# Tuning a minibinder against NarO

The target is the transcriptional regulator NarO from Haloferax volcanii: MNEGVHGEIHVADPSICRVSEASKETAVESVSRSVGATGDTAAVEFTAPSSAAIDDADEIFHHEQKTIYRVTHSFTEESRCACELIEGHGCPVRHLEADCGAVVLSFVAADLESFRDIVVNLKSAFDGVSLRRLTQSEPDSATGSLVFVDRDELTARQREVLETAHEMGYFEHPREANATEVAAALDINRSTFTEHLSAAQSKLLDTILDV

The starting minibinder is: SRAYKYASILLELVVRFAKPDSDEEKRELAEAKRRIERLIDQGKFREAFEELQEAARRFLPKGAIFNLMPMPKFVQQ

Here is the predicted structure of the unmutated complex.
């Protein structure tokens, strides 16, 4: 049910990125990005030393020796930055860092296929793309969880016992066969049947209930 | 199956982003890829995910965090 994938991607050469350009000449911090209400512009804010010479940026806040700069651009331009590429897949960029011209982007894709498509597209569009984090979402503990069951974890005998019991309706309510009848079909006594069944059930339950 | 698809995509990502340092490591990556492909084709997904985690640890950039799930288990394929 919850199949989200958290990724962190390093892009050594993000090309048309005003924040990464600023980071080549000065330290930048607290990068924040948003899309305007009409969806045809984006604003990026970042903090840098007030002594920095940042071209074509609005200085919107001064405190002590740091300034928050804001850069706004229109999506009518042809080139896309890495953030726009990720967001074009419907994933907000949750965290953006810029340092010495490179960027680190953090996002959560809806599933592994979506994550793969995003990172493949990033790698085709930019140079120096590295995968820094791939973390799958933890499964729900109750409903909607998928559990991998490897049938080879059961011994051949345990599998035979489970299959025979299932086929004869032992697990039905009401039962179509009792333990004695299933044991006879397996050519074993009832206590041996119960022992094998219990061992097989314990393995399956450990798998299904093991978090 | 979901396990097949997941394992296959993870292998693709590990191979695409691997940075082997030498011809020996390139050969070792190729061997790991073939071994994992065989495990996936045989439906041995627990083993495949364990090998994928090790391949990611070994061949992806150092310091990278690759938290593959504690082996999700499917109802029989």
């Amino acid at each position: 049910m919850n199949e989200g994938v958290h990724g962190e991607i390093h892009v050594a050469d993000p090309s048309i990125c005003r924040v990464s350009e600023a980071s080549k000449e000065t330290a930048v911090e607290s990068v924040s990005r948003s899309v305007g209400a009409t969806g045809d512009t984006a604003a990026v804010e970042f903090t840098a030393p007030s002594s920095a010479a940042i071209d074509d940026a609005d200085e919107i806040f001064h405190h002590e020796q740091k300034t928050i700069y804001r850069v706004t651009h229109s999506f009518t331009e042809e080139s896309r930055c890495a953030c726009e590429l990720i967001e074009g897949h419907g994933c907000p960029v949750r965290h953006l860092e810029a340092d010495c011209g490179a960027v680190v982007l953090s996002f959560v894709a809806a599933d592994l296929e979506s994550f793969r498509d995003i990172v493949v597209n990033l790698k085709s569009a930019f140079d120096g793309v590295s995968l820094r984090r791939l973390t799958q979402s933890e499964p729900d503990s109750a409903t909607g969880s998928l559990v991998f069951v490897d049938r080879d974890e059961l011994t051949a005998r345990q599998r035979e016992v489970l299959e025979t019991a299932h086929e004869m309706g032992y697990f039905e309510h009401p039962r179509e066969a009792n333990a004695t009848e299933v044991a006879a079909a397996l050519d074993i006594n009832r206590s041996t049947f119960t022992e094998h069944l219990s061992a097989a059930q314990s393995k399956l339950l450990d798998t299904i209930l093991d978090v | 199956s979901r396990a097949y698809k997941y394992a296959s995509i993870l292998l693709e990502l590990v191979v695409r982003f691997a940075k082997p340092d030498s011809d020996e490591e390139k050969r070792e990556l190729a061997e790991a890829k073939r071994r994992i492909e065989r495990l996936i084709d045989q439906g041995k997904f627990r083993e495949a995910f364990e090998e994928l985690q090790e391949a990611a640890r070994r061949f992806l950039p150092k310091g990278a965090i690759f938290n593959l799930m504690p082996m999700p288990k499917f109802v029989q394929q």

The site consists of a target helix, running through L112 to K123, and the neighbouring strand from V129 to Q136. The binder lays its first helix against the target helix, while its residues 65 to 67 pair with the strand through backbone hydrogen bonds. The binder has 77 residues, so any higher number belongs to the target, and lower numbers are the binder's unless I say otherwise.

All structures here are predictions, and the binding outcomes are computed from them, not measured. Each round mutates the best design so far, which I call the reference.

## The binder strand and its flanking loops

Round 1 is G63D+L68V+M69G. G63 has no stable partner, L68 grazes Q136, and M69 rests against Q136 and E138. The variant gains predicted affinity and becomes the reference. The new contacts are all faint: D63 with R132, V68 with L134 and Q136, and G69 with Q136. They don't explain the gain, and no single mutation can take the credit.

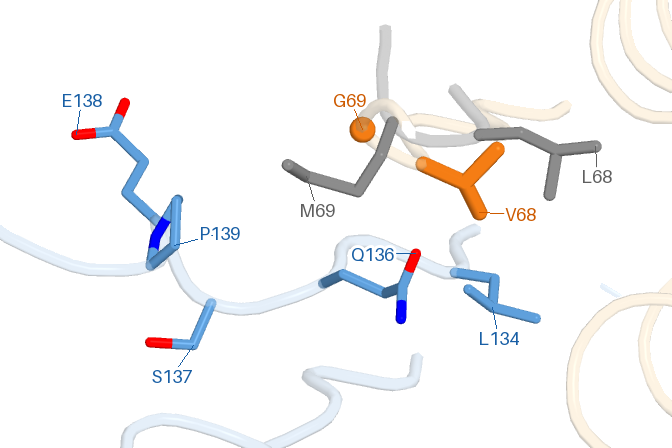
M69G and L68V near target L134, Q136 and E138, with old side chains in gray, new ones in orange and target residues in blue. Dashes in these pictures mark polar contacts in a single prediction; some don't hold up in repeat predictions, and the text doesn't count them.

Round 2 is Y6H+A64E+I65F. Y6 sits against L112, and A64 brushes L131 and R132. I65 pairs its backbone with R132 and L134 and leans on R133. This variant is predicted to be a far worse binder than the reference. It has no reliable placement on the target, so there are no new contacts to interpret. Poorer cover of L112 or a disturbed strand could be responsible.

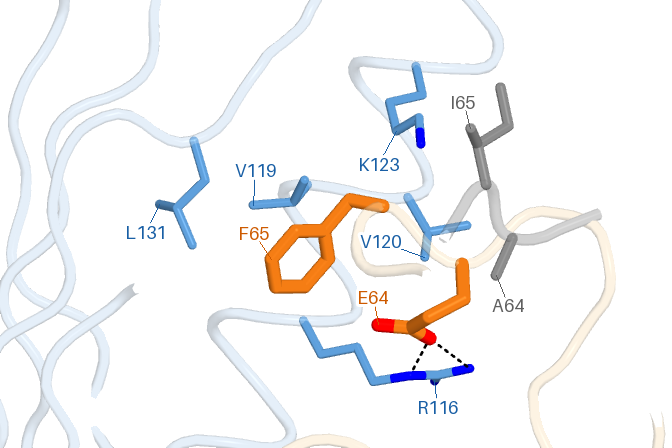
I65F and A64E with target R116, V120, K123 and L131, the old binder overlaid on the new pose.

Round 3, E12S+R46K+I65L, changes the same strand residue along with E12, which forms a salt bridge with R116, and R46, which touches F148 from the third helix. Predicted affinity falls steeply relative to the reference. Again the binding mode is uncertain. Serine cannot replace the glutamate's charge, which makes E12S a plausible cause, though the other mutations may contribute.

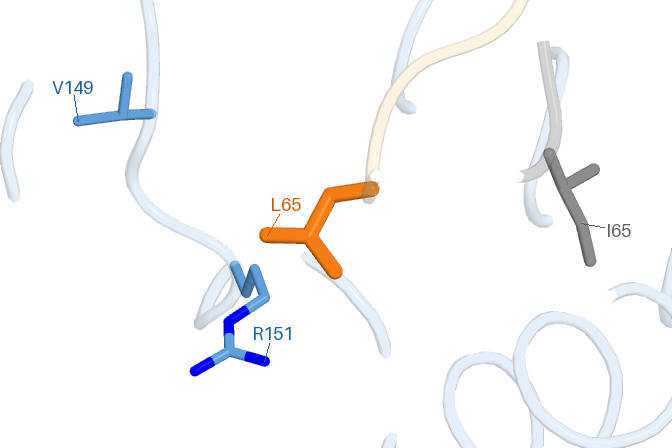
I65L with target V149 and R151, the old binder overlaid on the new pose.

Round 4 is R2Q+K73F+Q76H, near the two ends of the chain. R2 forms a salt bridge with target E3, K73 skims L146, and Q76 has no regular partner. The variant roughly keeps its predicted affinity, and the reference stands. In a shifted pose, Q2 gives up the bridge, F73 meets V147 and H76 meets F171. Either these peripheral contacts matter little, or the gains and losses cancel.

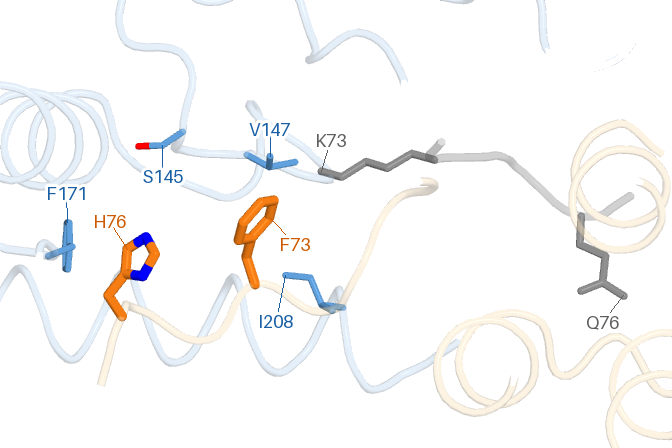
K73F and Q76H with target V147 and F171, the old binder overlaid on the new pose.

Round 5 is V68Y alone, just past the strand, where valine only grazes L134 and Q136. The variant is modelled as a better binder than the reference and replaces it. Y68 lies against L112, L134 and Q136. As the pose adjusts, F66 reaches L131, and hydrogen bonds form between Y6 and target E3 and between the G69 backbone and Q136. The larger side chain probably fills space between the target's helix and strand that valine leaves open.

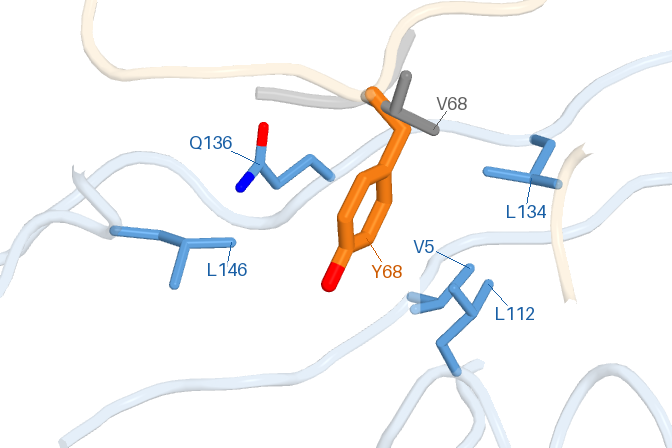
V68Y among target V5, L112, L134 and Q136.

Round 6 is I65S+Y68I+K73E. It replaces the isoleucine beside R133, the tyrosine against L112, L134 and Q136, and a lysine that now brushes D210. Computed affinity stays about level, so the Y68 design remains the reference. The pose shifts, but S65 keeps both the backbone pairing and the R133 contact, and I68 holds L134 and Q136 without reaching L112. This suggests that the strand pairing does not require isoleucine at 65.

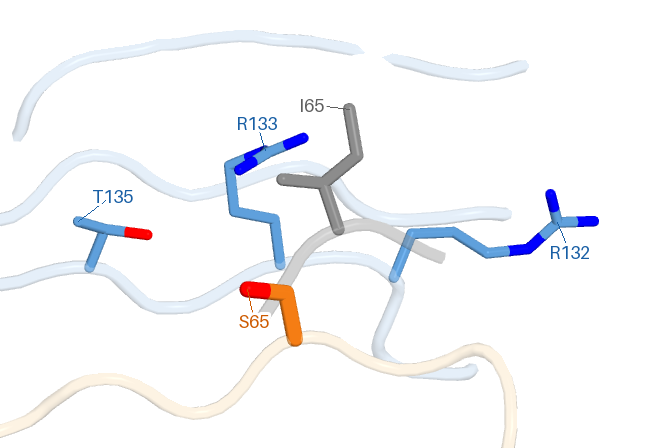
I65S beside target R132, R133 and T135.

Round 7 is I65D+F66I+K73N. I65 leans on R133, F66 covers L131 and L134, and K73 lightly touches D210. The variant loses predicted affinity. D65 keeps the backbone bonds but no longer rests on R133, while I66 still reaches both leucines. The pose moves, and N73 picks up F148, T207 and V211, so extra contacts need not mean a better design. Aspartate's poor fit to strands or the loss of the aromatic ring at 66 could account for the drop.

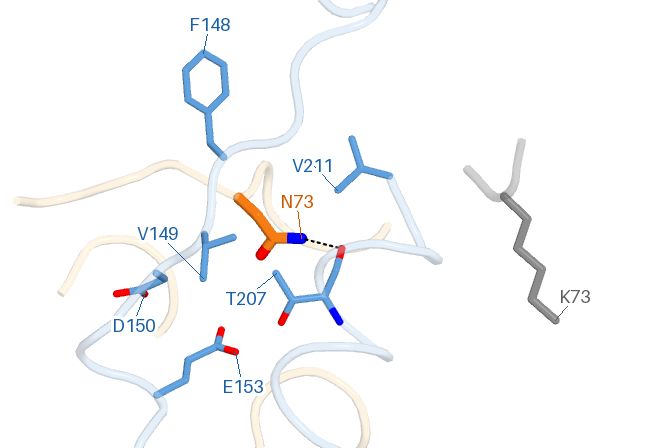
K73N with target F148, T207 and V211, the old binder overlaid on the new pose.

Round 8 is R46K+N67D+Y68V. In this reference R46 forms a salt bridge with E153, N67 pairs its backbone with L134 and Q136, and Y68 spans L112, L134 and Q136. The result is predicted to be a much worse binder. In the altered pose K46 has no lasting partner, V68 misses L112 and F66 leaves L131, although D67 stays paired. Undoing round 5 probably explains part of the loss, and the broken bridge or an aspartate in the strand may add to it.

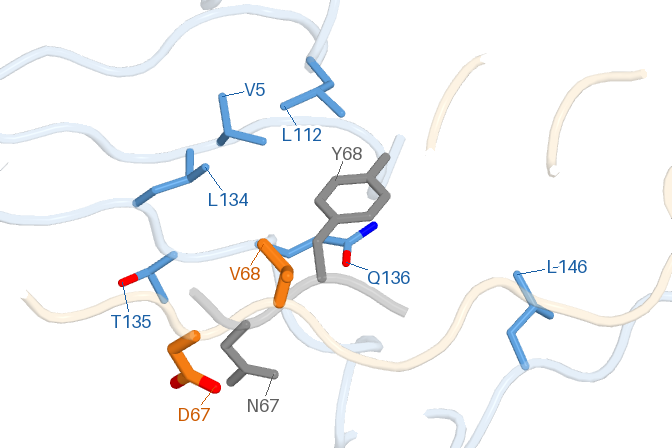
Y68V and N67D near target L112, L134, T135 and Q136.

## Where the helix and strand share the site

Round 9 is R16L+F49Y+Y68L. R16 lies against V120, F49 against F148, and Y68 against L112, L134 and Q136. Predicted affinity rises slightly, and all three mutations pass into the reference. With a shift in pose, L16 meets K123, L13 gains L112 and N67 gains T135. Y49 has no stable contact, and L68 only skims L134 and Q136.

Leucine at 16 may suit the hydrocarbon stem of K123, but its effect isn't isolated. The bridge between R46 and E153 disappears here too, so neither that bridge nor tyrosine at 68 looks essential.

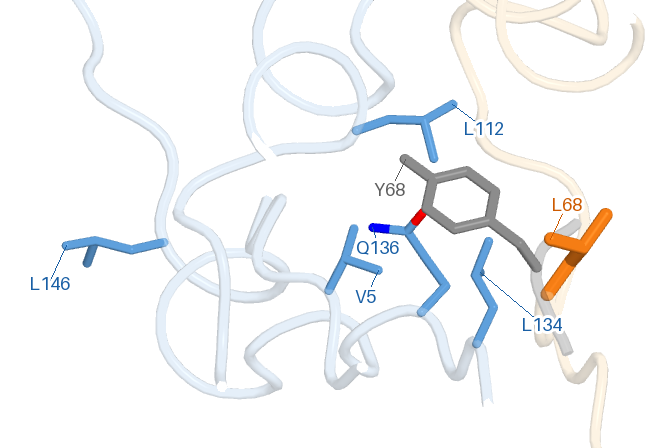
Y68L among target V5, L112, L134 and Q136.

Round 10 is E12L+D63E+I65L. E12 holds its salt bridge with R116, D63 grazes R132, and I65 rests on R133. The variant loses a great deal of predicted affinity. E63 and L65 keep their predecessors' contacts, but L12 hardly reaches R116, and L13 loses both L112 and R116. That points to the missing charge pair, in agreement with round 3. Both rounds also contain I65L, however, so leucine at 65 cannot be cleared.

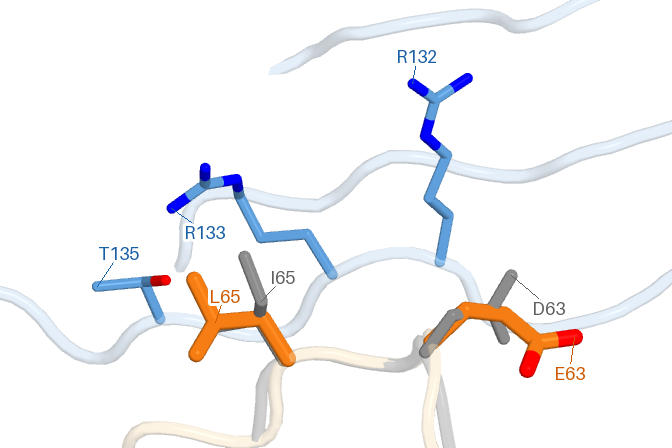
I65L and D63E beside target R132, R133 and T135.

Round 11 is I65Q alone, changing the side chain next to R133. The variant is predicted to bind about as well as the reference, which is retained. Q65 preserves the backbone pairing and adds a hydrogen bond to R133, while N67 adds one to T135. Such bonds may bring little because they replace bonds to water.

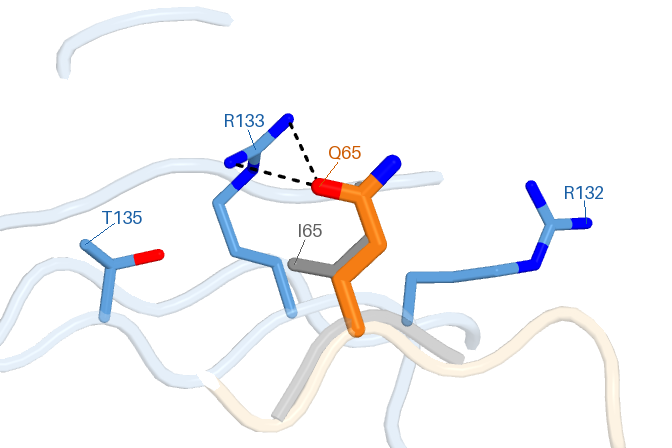
I65Q beside target R132, R133 and T135.

Round 12 is R2Y+I9Y+F17Q, all in the first helix. R2 pairs with target E3, and binder I9 fits against L112, E113 and R116. F17 nestles between the target's helix and strand, among V119, K123, V129, S130 and L131. Computed affinity falls sharply, and no trustworthy pose emerges. Tyrosine may crowd position 9, and glutamine may be too polar for the pocket around 17, but these are inferences from the old contacts.

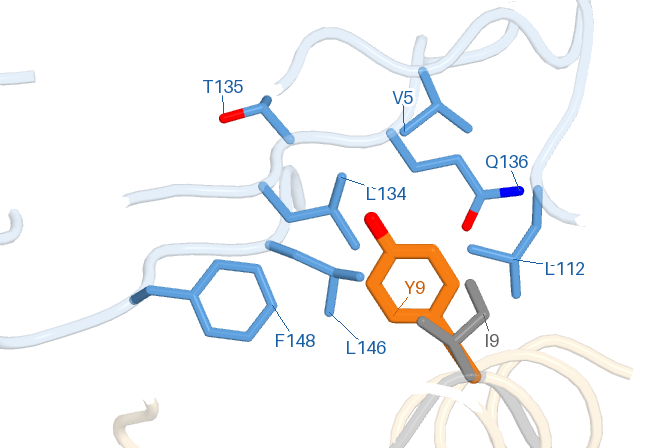
I9Y with target L112, L134 and Q136, the old binder overlaid on the new pose.

Round 13 is I65E, again replacing only the isoleucine that leans on R133. The variant keeps about the same predicted affinity and is not carried forward. E65 forms a salt bridge with R133 and leaves the backbone bonds intact. Together with the serine and glutamine variants, this suggests that position 65 contributes mainly through its backbone.

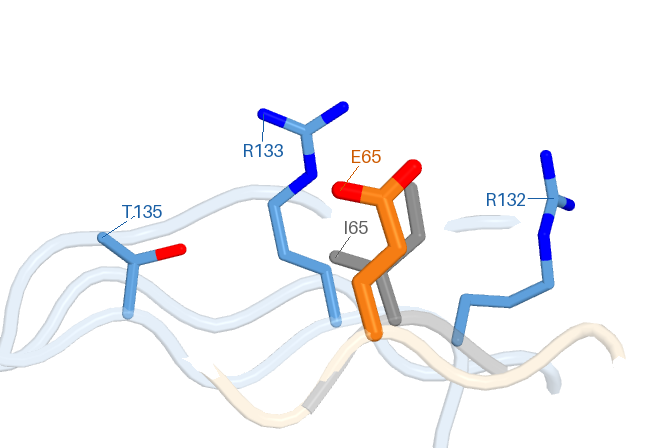
I65E beside target R132, R133 and T135.

## The face of the first helix

Round 14 is K5H+Y6V+L16Q. K5 forms a salt bridge with E113, Y6 covers L112 and hydrogen bonds to Q136, and L16 lies along K123. The variant is modelled as a worse binder than the reference. H5 makes a hydrogen bond to E113 in place of the bridge, V6 scarcely reaches L112 and loses Q136, and Q16 still touches K123. The contact changes suggest positions 5 and 6 as the likelier causes.

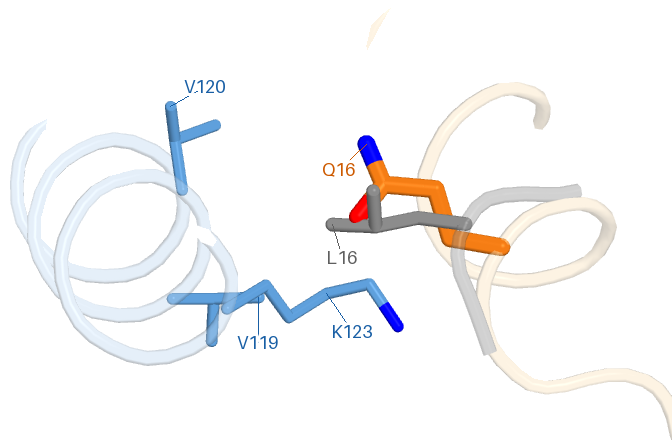
L16Q near target V119, V120 and K123.

Round 15 is R2K+L13W+F17M. R2 pairs with target E3, L13 sits centrally against L112, F115 and R116, and F17 occupies the pocket by V119 and L131. Predicted affinity drops far below that of the reference. The placement is too uncertain to read contacts from. Tryptophan may be too bulky at 13, and flexible methionine may fill the pocket less well than a flat ring.

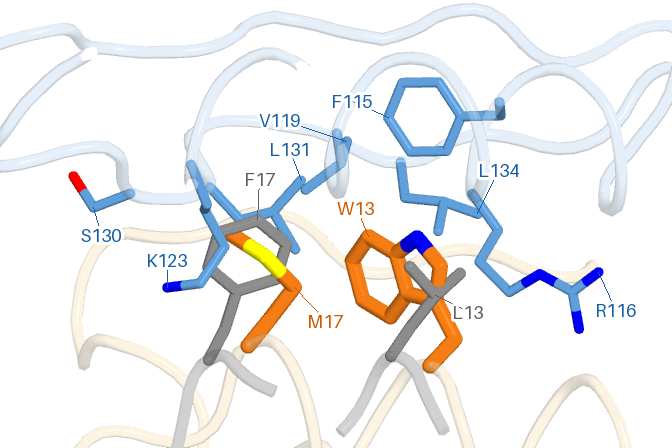
F17M and L13W with target F115, R116, V119 and L131, the old binder overlaid on the new pose.

Round 16 is R2N+I9Q+F17Y. It replaces the partner of target E3, the isoleucine against L112, E113 and R116, and the ring in the pocket. The variant suffers a large loss of predicted affinity. N2 has no regular partner, Q9 loses R116, and L13 slips off L112, while Y17 touches the same residues as F17. Burying an amide at 9 or a hydroxyl at 17 is a plausible cost. Position 2 is less suspect, since round 4 loses the same bridge with little net effect.

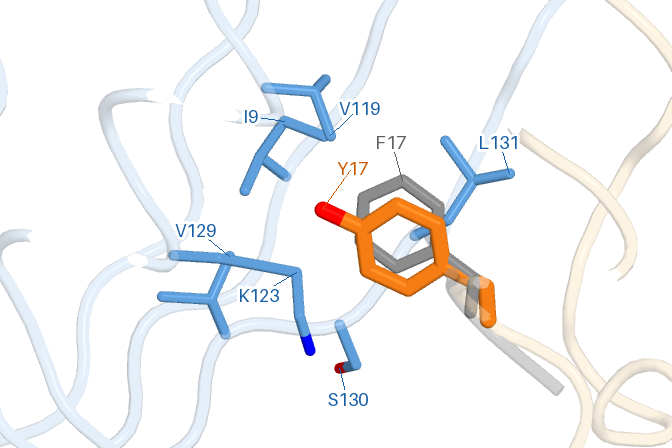
F17Y among target I9, V119, K123, V129 and L131.

## What NarO wants from a binder

The best design is the round 9 variant, which is predicted to bind far better than the start. It carries R16L+F49Y+G63D+M69G, with position 68 back at its original leucine.

Its sequence is: SRAYKYASILLELVVLFAKPDSDEEKRELAEAKRRIERLIDQGKFREAYEELQEAARRFLPKDAIFNLGPMPKFVQQ

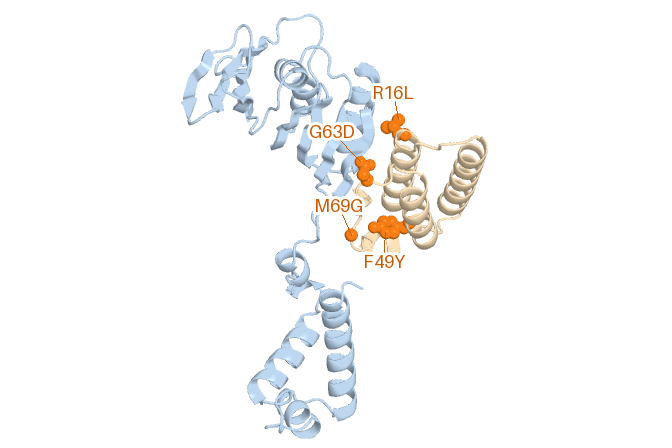
The whole final complex, with the target in pale blue, the binder in pale orange and side chains that differ from the start as orange spheres.

The predictions favor a closely fitted hydrophobic face on the binder's first helix: Y6, I9, L10 and L13 around target L112, and F17 in the pocket by V119 and L131. Charge pairs flank this face, K5 with E113 and E12 with R116, and leucine at 16 is compatible with K123. Variants fare worse when they shrink 6, enlarge 9 or 13, make 9 polar, replace F17 or remove the charge at 12. Those mutations all come in combinations, so their individual costs are uncertain.

Along the strand, the predictions favor intact backbone pairing from binder 65 and 67 to target R132, L134 and Q136, with F66 over L134. Position 65 accepts isoleucine, glutamine or glutamate about equally. Be cautious with leucine or phenylalanine there, and with aspartate at 65 or 67, which appear only in losing combinations. At 68, tyrosine is favored over valine, while leucine and isoleucine both appear in designs that hold their own. New contacts from the binder's tail bring no evident benefit, so the helix face and the paired strand deserve priority.